Engineer: The target is an HPr family phosphocarrier protein from Propionibacteriaceae.

Target sequence: MMSRTVVVADPQGVHAMLVHELCQTADEYSSSVWILTQGNRSSLARAVELLALGIRSGTPVKVVADGIDEAEALAAVCALLEFAP

Starting minibinder: MSFESEILAALHYLASSGDRELWEEFMRELEEAARAVREAKAAGSEGAAEVARRVERRLLDTFRKLQEKYRRRQ

Here is the predicted structure of the unmutated complex.
């Protein structure tokens, strides 16, 4: 299990298009991936619940990946969050 | 098959379709579903998970209609 904290770079925060990209990217890996922020948790397998967190631009979020390809999954998801489109 | 997997497949299908109207319609429904979940959680409802499952089911019903609409346009 690996984790990393990143700051959400997208000016619109974690909006529907970014949720789509996050969930599709995480689905390419066998590891489970989820996000922790402000005492809340959401799996990247659950697009509606992830979007419902209402994560805004500039928010620090902890990304957690657990599985055989956890290092690769973590890197890919964190890159989507910390680099602006 | 879990609802989570089906929603991801629906997003992929509509994103891959090239039909901007159908994609935008599904995005609006996704945003509305997320708002319903946020409202249930803010109200302190123990039923927030049940609200999430209900709105996900409705999203899949919407997807089926959009998918059929896409097929008719082919």
């Amino acid at each position: 299990m690996m984790s990393r904290t990143v700051v959400v770079a997208d000016p619109q925060g974690v909006h529907a298009m970014l949720v789509h990209e996050l969930c599709q990217t995480a689905d390419e890996y066998s590891s489970s991936v989820w996000i922790l922020t402000q005492g809340n948790r959401s799996s990247l397998a659950r697009a509606v619940e992830l979007l419902a967190l209402g994560i805004r631009s500039g928010t620090p979020v902890k990304v957690v990946a657990d599985g055989i390809d956890e290092a690769e999954a973590l890197a890919a998801v964190c890159a989507l969050l910390e680099f602006a489109p | 098959m879990s609802f989570e997997s089906e929603i991801l497949a629906a997003l992929h299908y509509l994103a891959s379709s090239g039909d901007r109207e159908l994609w935008e319609e599904f995005m609006r429904e996704l945003e509305e579903a997320a708002r319903a979940v946020r409202e249930a959680k803010a109200a302190g409802s123990e039923g927030a998970a049940e609200v999430a499952r209900r709105v996900e089911r409705r999203l899949l019903d919407t997807f089926r209609k959009l998918q059929e609409k896409y097929r008719r346009r082919q």

Analyst: Every structure and outcome here is a computer prediction, with nothing measured in a lab.

Engineer: The first round is R38E. The binder's Arg38 hydrogen-bonds to the backbone of target Leu51 and rests against target Ala52. What happens?

Analyst: It is expected to reduce affinity, so the starting design remains the current lead. Glu38 only grazes target Ala52. Glutamate cannot donate a hydrogen bond to a backbone carbonyl, which probably contributes.

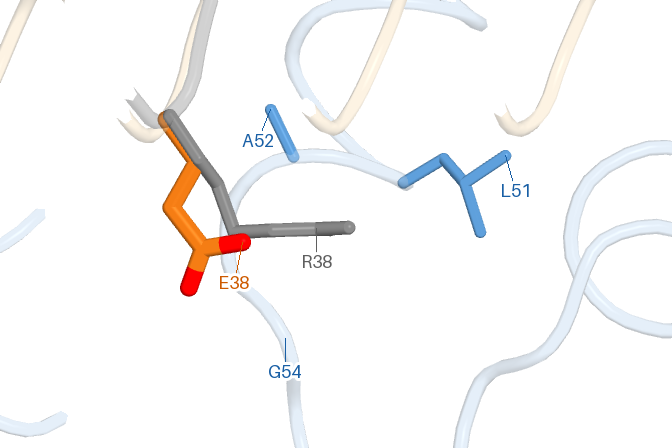
R38E near target Leu51, Ala52 and Gly54, with the old side chain gray, the new one orange and target residues blue. The close-ups each come from a single predicted structure, whose polar contacts are dashed; the description keeps to bonds found in a majority of the models.

Engineer: What about E4Q/W23V? Binder Glu4 touches target Ala45 and forms a salt bridge with target Arg46, while binder Trp23 lies against target Met17 and His20.

Analyst: Expect a large reduction in affinity. No reliable binding arrangement emerges. Losing either the charge or the broad aromatic surface could be responsible.

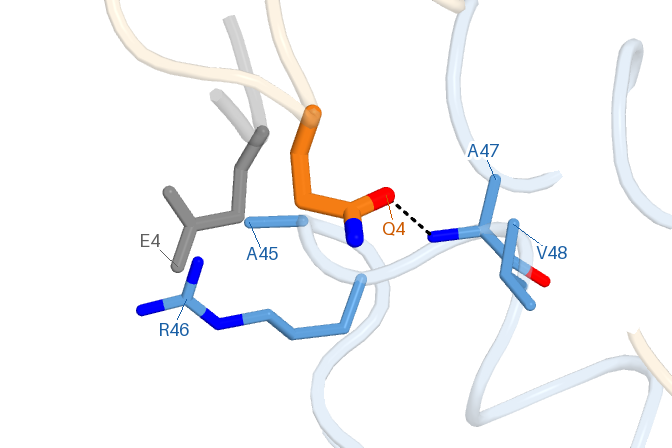
E4Q beside target Ala45, Arg46, Ala47 and Val48.

Engineer: Next is A33E, where the binder's second helix meets target Val48.

Analyst: This is expected to reduce affinity sharply. The binder's placement becomes uncertain, perhaps because a longer, charged side chain is pressed against a nonpolar one.

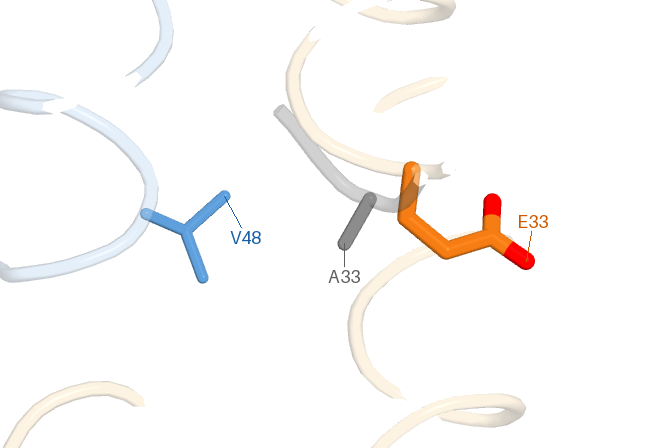
A33E beside target Val48.

Engineer: And L8F/A34F? Binder Leu8 contacts target Cys23 and Asp27, with a backbone hydrogen bond to target Gln24. Binder Ala34 sits against target Leu51 and Ala52.

Analyst: Predicted affinity falls steeply, and no convincing complex forms. Either ring might be too bulky for its site.

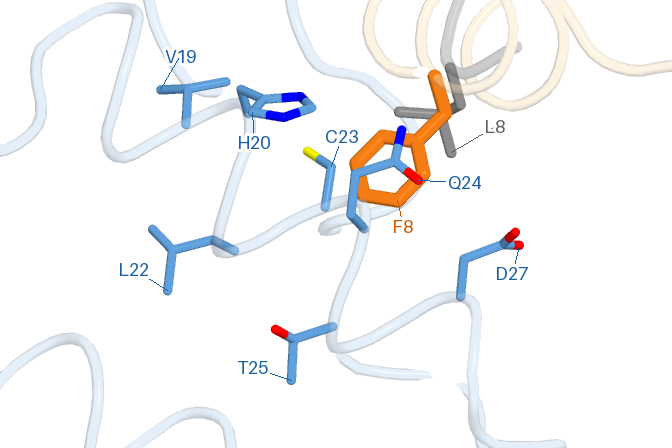
L8F, overlaid on the earlier design's pose, with target Val19, His20, Leu22, Cys23, Gln24, Thr25 and Asp27.

Engineer: How does A34I fare alone, at that contact with target Leu51 and Ala52?

Analyst: It is expected to reduce affinity greatly, again leaving the docking uncertain. The helix probably approaches too closely here for a branched side chain, even a hydrophobic one.

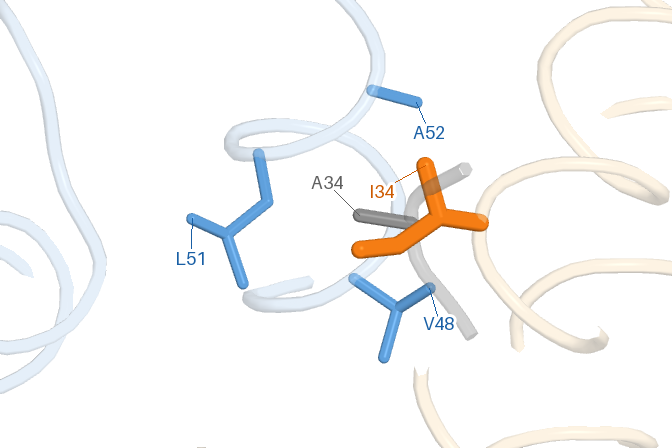
A34I among target Val48, Leu51 and Ala52.

Engineer: Now E4N/V55A. Binder Glu4 pairs with target Arg46 and touches Ala45 beside it, while binder Val55 just brushes target Val48.

Analyst: The pair is expected to reduce affinity. Asn4 makes only glancing contact with those loop residues, and Ala55 has no consistent partner. The missing salt bridge is a plausible cause, though I can't separate the mutations.

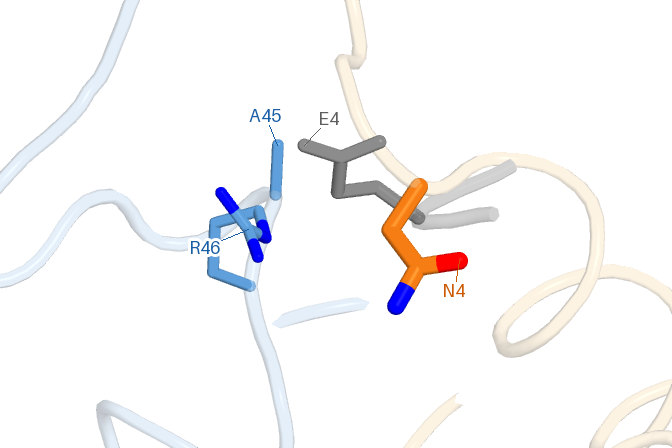
E4N beside target Ala45 and Arg46.

Engineer: What does R38L do, replacing the arginine that reaches target Leu51 and Ala52?

Analyst: Affinity is expected to drop, so the starting design still leads. Leu38 hardly reaches target Ala52. Like glutamate, it seems to give up the hydrogen bond without compensating through packing.

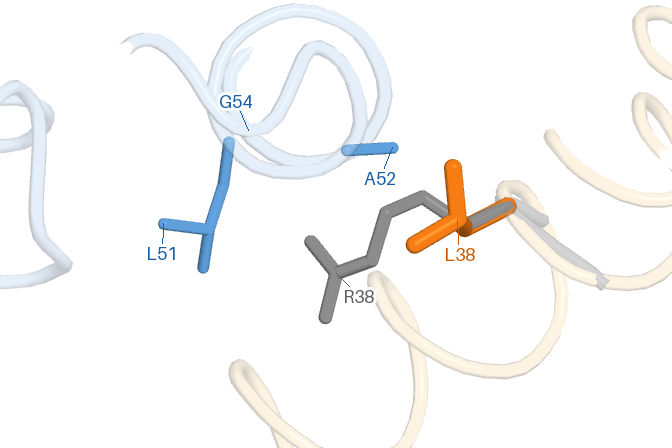
R38L near target Leu51, Ala52 and Gly54.

Engineer: Then comes M27E. The binder's Met27 rests on target Ala16.

Analyst: It is expected to enhance affinity and becomes the current lead. Glu27 still touches target Ala16. Binder Leu11 and Ala15 gain contact with target His20, while binder Leu30 and Ala33 lose target Val48. A polar residue may suit this spot and let the helices settle differently.

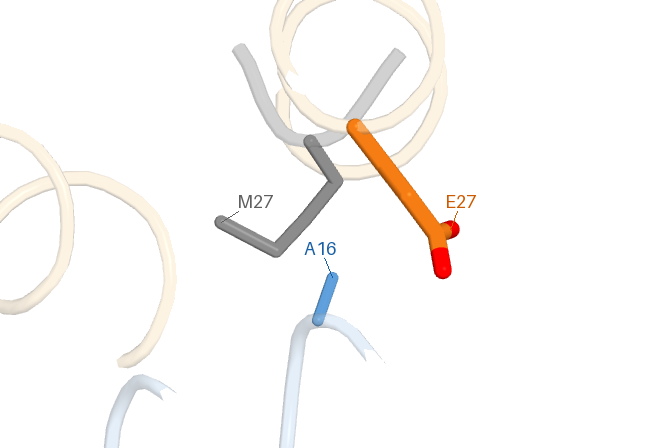
M27E beside target Ala16.

Engineer: What about L14M? Leu14, in the binder's first helix, has no lasting contact with the target.

Analyst: This is expected to enhance affinity, and the current lead takes it on. Met14 has no lasting contact either, but binder Leu8, Ala15 and Ala33 pick up target Asp27, Met17 and Val48, respectively. The effect is presumably indirect, perhaps through packing within the binder.

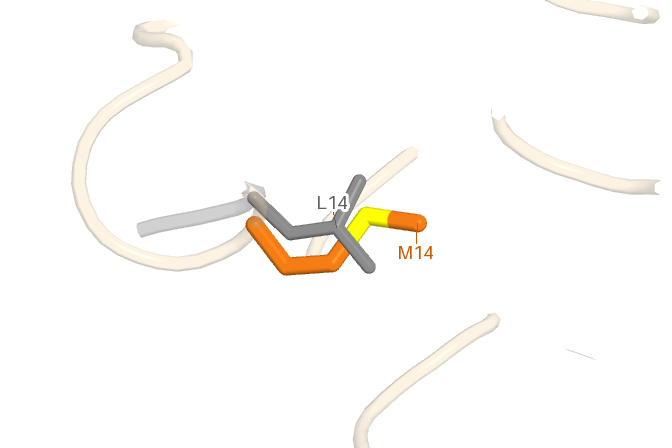
L14M, with no target residue close enough to draw.

Engineer: Next is L30F/A52L. Binder Leu30 touches target Ala16 and Leu51, and the binder's own Ala52 touches target Glu49.

Analyst: Together they are expected to enhance affinity, and both join the current lead. Phe30 spans target Ala16, Val19, Ala47, Val48 and Leu51, while Leu52 meets target Arg46 and Val48. Binder Glu56 also no longer sits near the like charge of target Glu49. Fuller hydrophobic packing and less repulsion could both help, but neither mutation can be credited alone.

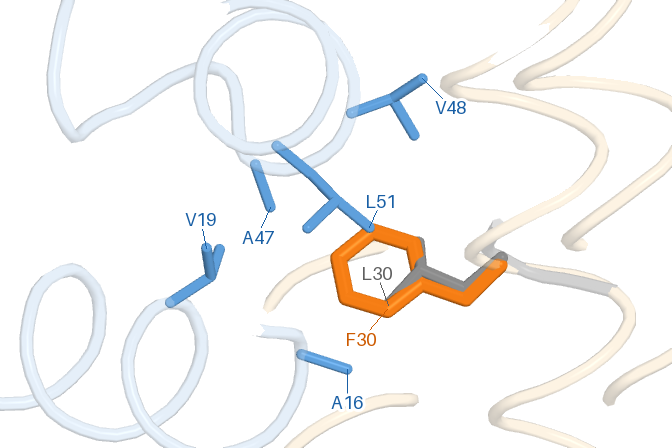
L30F among target Ala16, Val19, Ala47, Val48 and Leu51.

Engineer: And R38I? In the current lead, Arg38 hydrogen-bonds to the backbone of target Ala52.

Analyst: Expected affinity is about unchanged, so Arg38 stays. Ile38 packs against target Ala52, though binder Lys41 loses its salt bridge to target Glu49. That packing may offset the losses, but the surrounding binder has also changed since glutamate and leucine were tried.

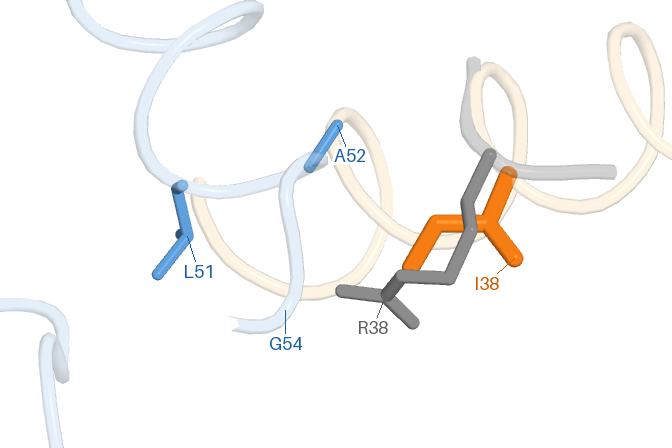
R38I near target Leu51, Ala52 and Gly54.

Engineer: What does E27Q do to the binder's contact with target Ala16?

Analyst: It is expected to leave affinity much the same, and the current lead keeps Glu27. Gln27 preserves the contact, suggesting that polarity and shape matter more here than charge.

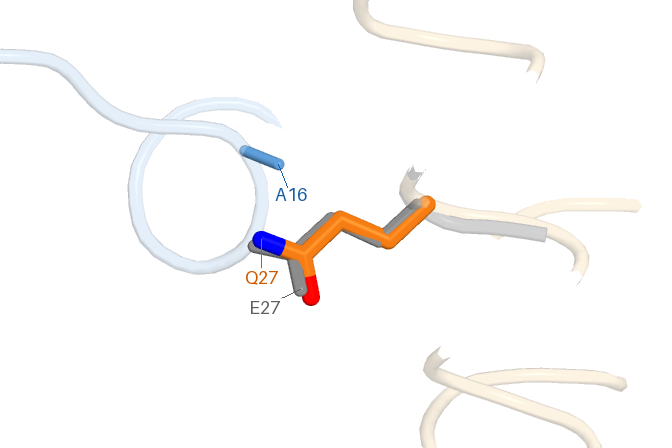
E27Q beside target Ala16.

Engineer: Now L11D, where the binder's leucine leans on target His20.

Analyst: A large loss of affinity is expected, with no dependable placement for the binder. A short, charged aspartate probably cannot replace leucine's nonpolar surface against the ring.

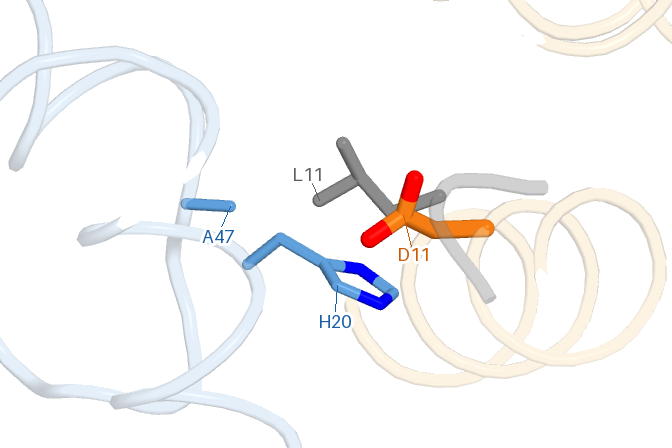
L11D near target His20 and Ala47.

Engineer: How about L59W? Leu59, in the binder's third helix, only skims target Val48.

Analyst: It is expected to reduce affinity markedly. Trp59 finds no stable target contact, and binder Leu11, Ala15 and Trp23 lose target His20, Met17 and Ala16, respectively. The large ring may push the binder's helices out of position.

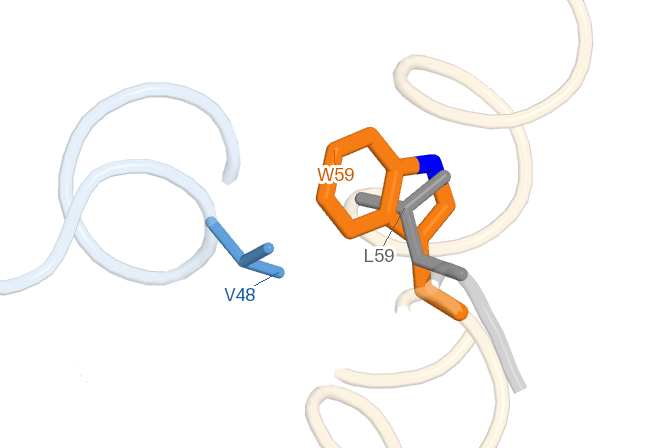
L59W near target Val48.

Engineer: Then F30Q. Binder Phe30 covers target Ala16, Val19, Ala47, Val48 and Leu51.

Analyst: Expected affinity plunges, and the complex is no longer predicted with confidence. A polar amide likely makes a poor substitute on such a hydrophobic patch.

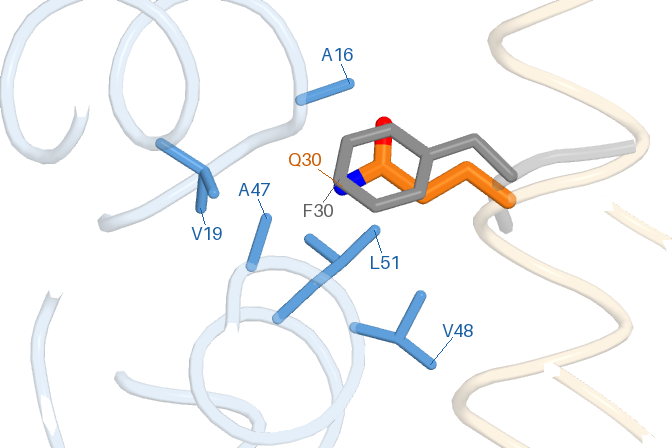
F30Q, overlaid on the earlier design's pose, with target Ala16, Val19, Ala47, Val48 and Leu51.

Engineer: What about E27P, at the binder position touching target Ala16?

Analyst: That is expected to reduce affinity severely. Pro27 loses steady contact, although binder Glu31 now touches target Ala16 and hydrogen-bonds to its backbone. Binder Ala15, Trp23 and Lys41 lose target Met17, Ala16 and Glu49, respectively. Proline lacks a backbone NH and probably distorts the helix.

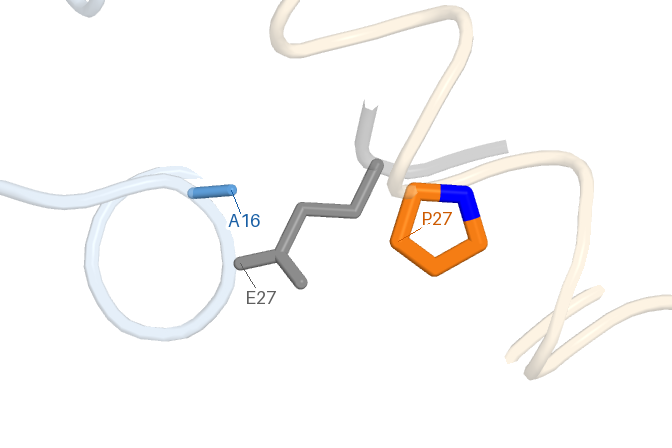
E27P near target Ala16.

Engineer: And E4D/E46P? Binder Glu4 lies against target Arg46 in a salt bridge, while the binder's Glu46 sits in a loop with no regular target contact.

Analyst: The pair is expected to enhance affinity and enters the current lead. Asp4 keeps the salt bridge and adds contact with target Ala45, while Pro46 has no steady partner. The shorter acid may fit more snugly, or proline may stiffen the loop.

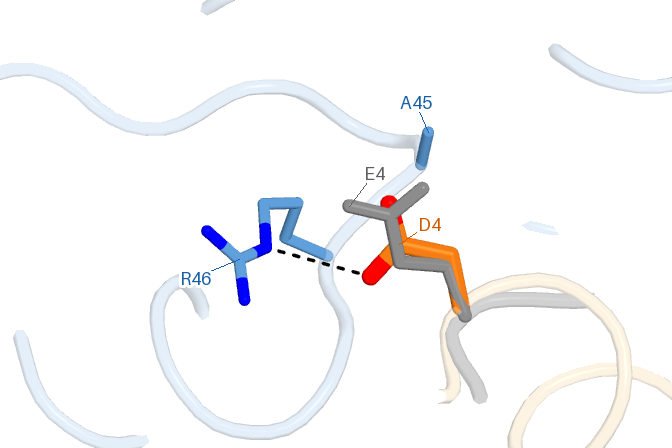
E4D beside target Ala45 and Arg46.

Engineer: Which design is best overall?

Analyst: That last one, carrying E4D/L14M/M27E/L30F/E46P/A52L. Its interface is confidently modelled, and it is expected to enhance affinity greatly over the start.

Final sequence: MSFDSEILAALHYMASSGDRELWEEFEREFEEAARAVREAKAAGSPGAAEVLRRVERRLLDTFRKLQEKYRRRQ

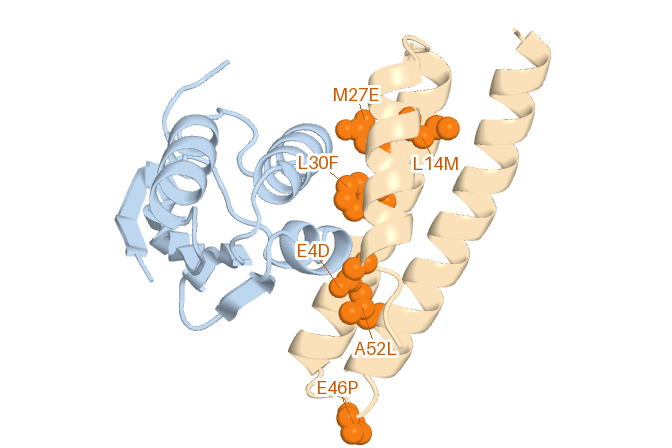
The final complex, with the target pale blue, the binder pale orange and side chains that differ from the start as orange spheres.

Engineer: So what does this target want from a binder?

Analyst: The predictions favor a large hydrophobic side chain at binder position 30, with phenylalanine covering target Ala16, Val19, Ala47, Val48 and Leu51. Nonpolar contacts surround it: binder Leu8 on target Cys23, Leu11 and Ala15 on target His20, Trp23 on target Ala16 and Met17, and Leu52 on target Val48. Alanine is favored at binder positions 33 and 34.

Among polar contacts, they favor an acid at binder position 4 facing target Arg46, and glutamate or glutamine at 27. Binder Arg38 bonds to the backbone of target Leu51 and Ala52, though isoleucine is tolerated in a later design. Binder Lys41 and Glu56 pair with target Glu49 and Arg46, respectively.

In the binder, the predictions argue against charge at 11 or 33, a polar residue at 30, extra bulk at 34 or 59, and proline within the helix at 27.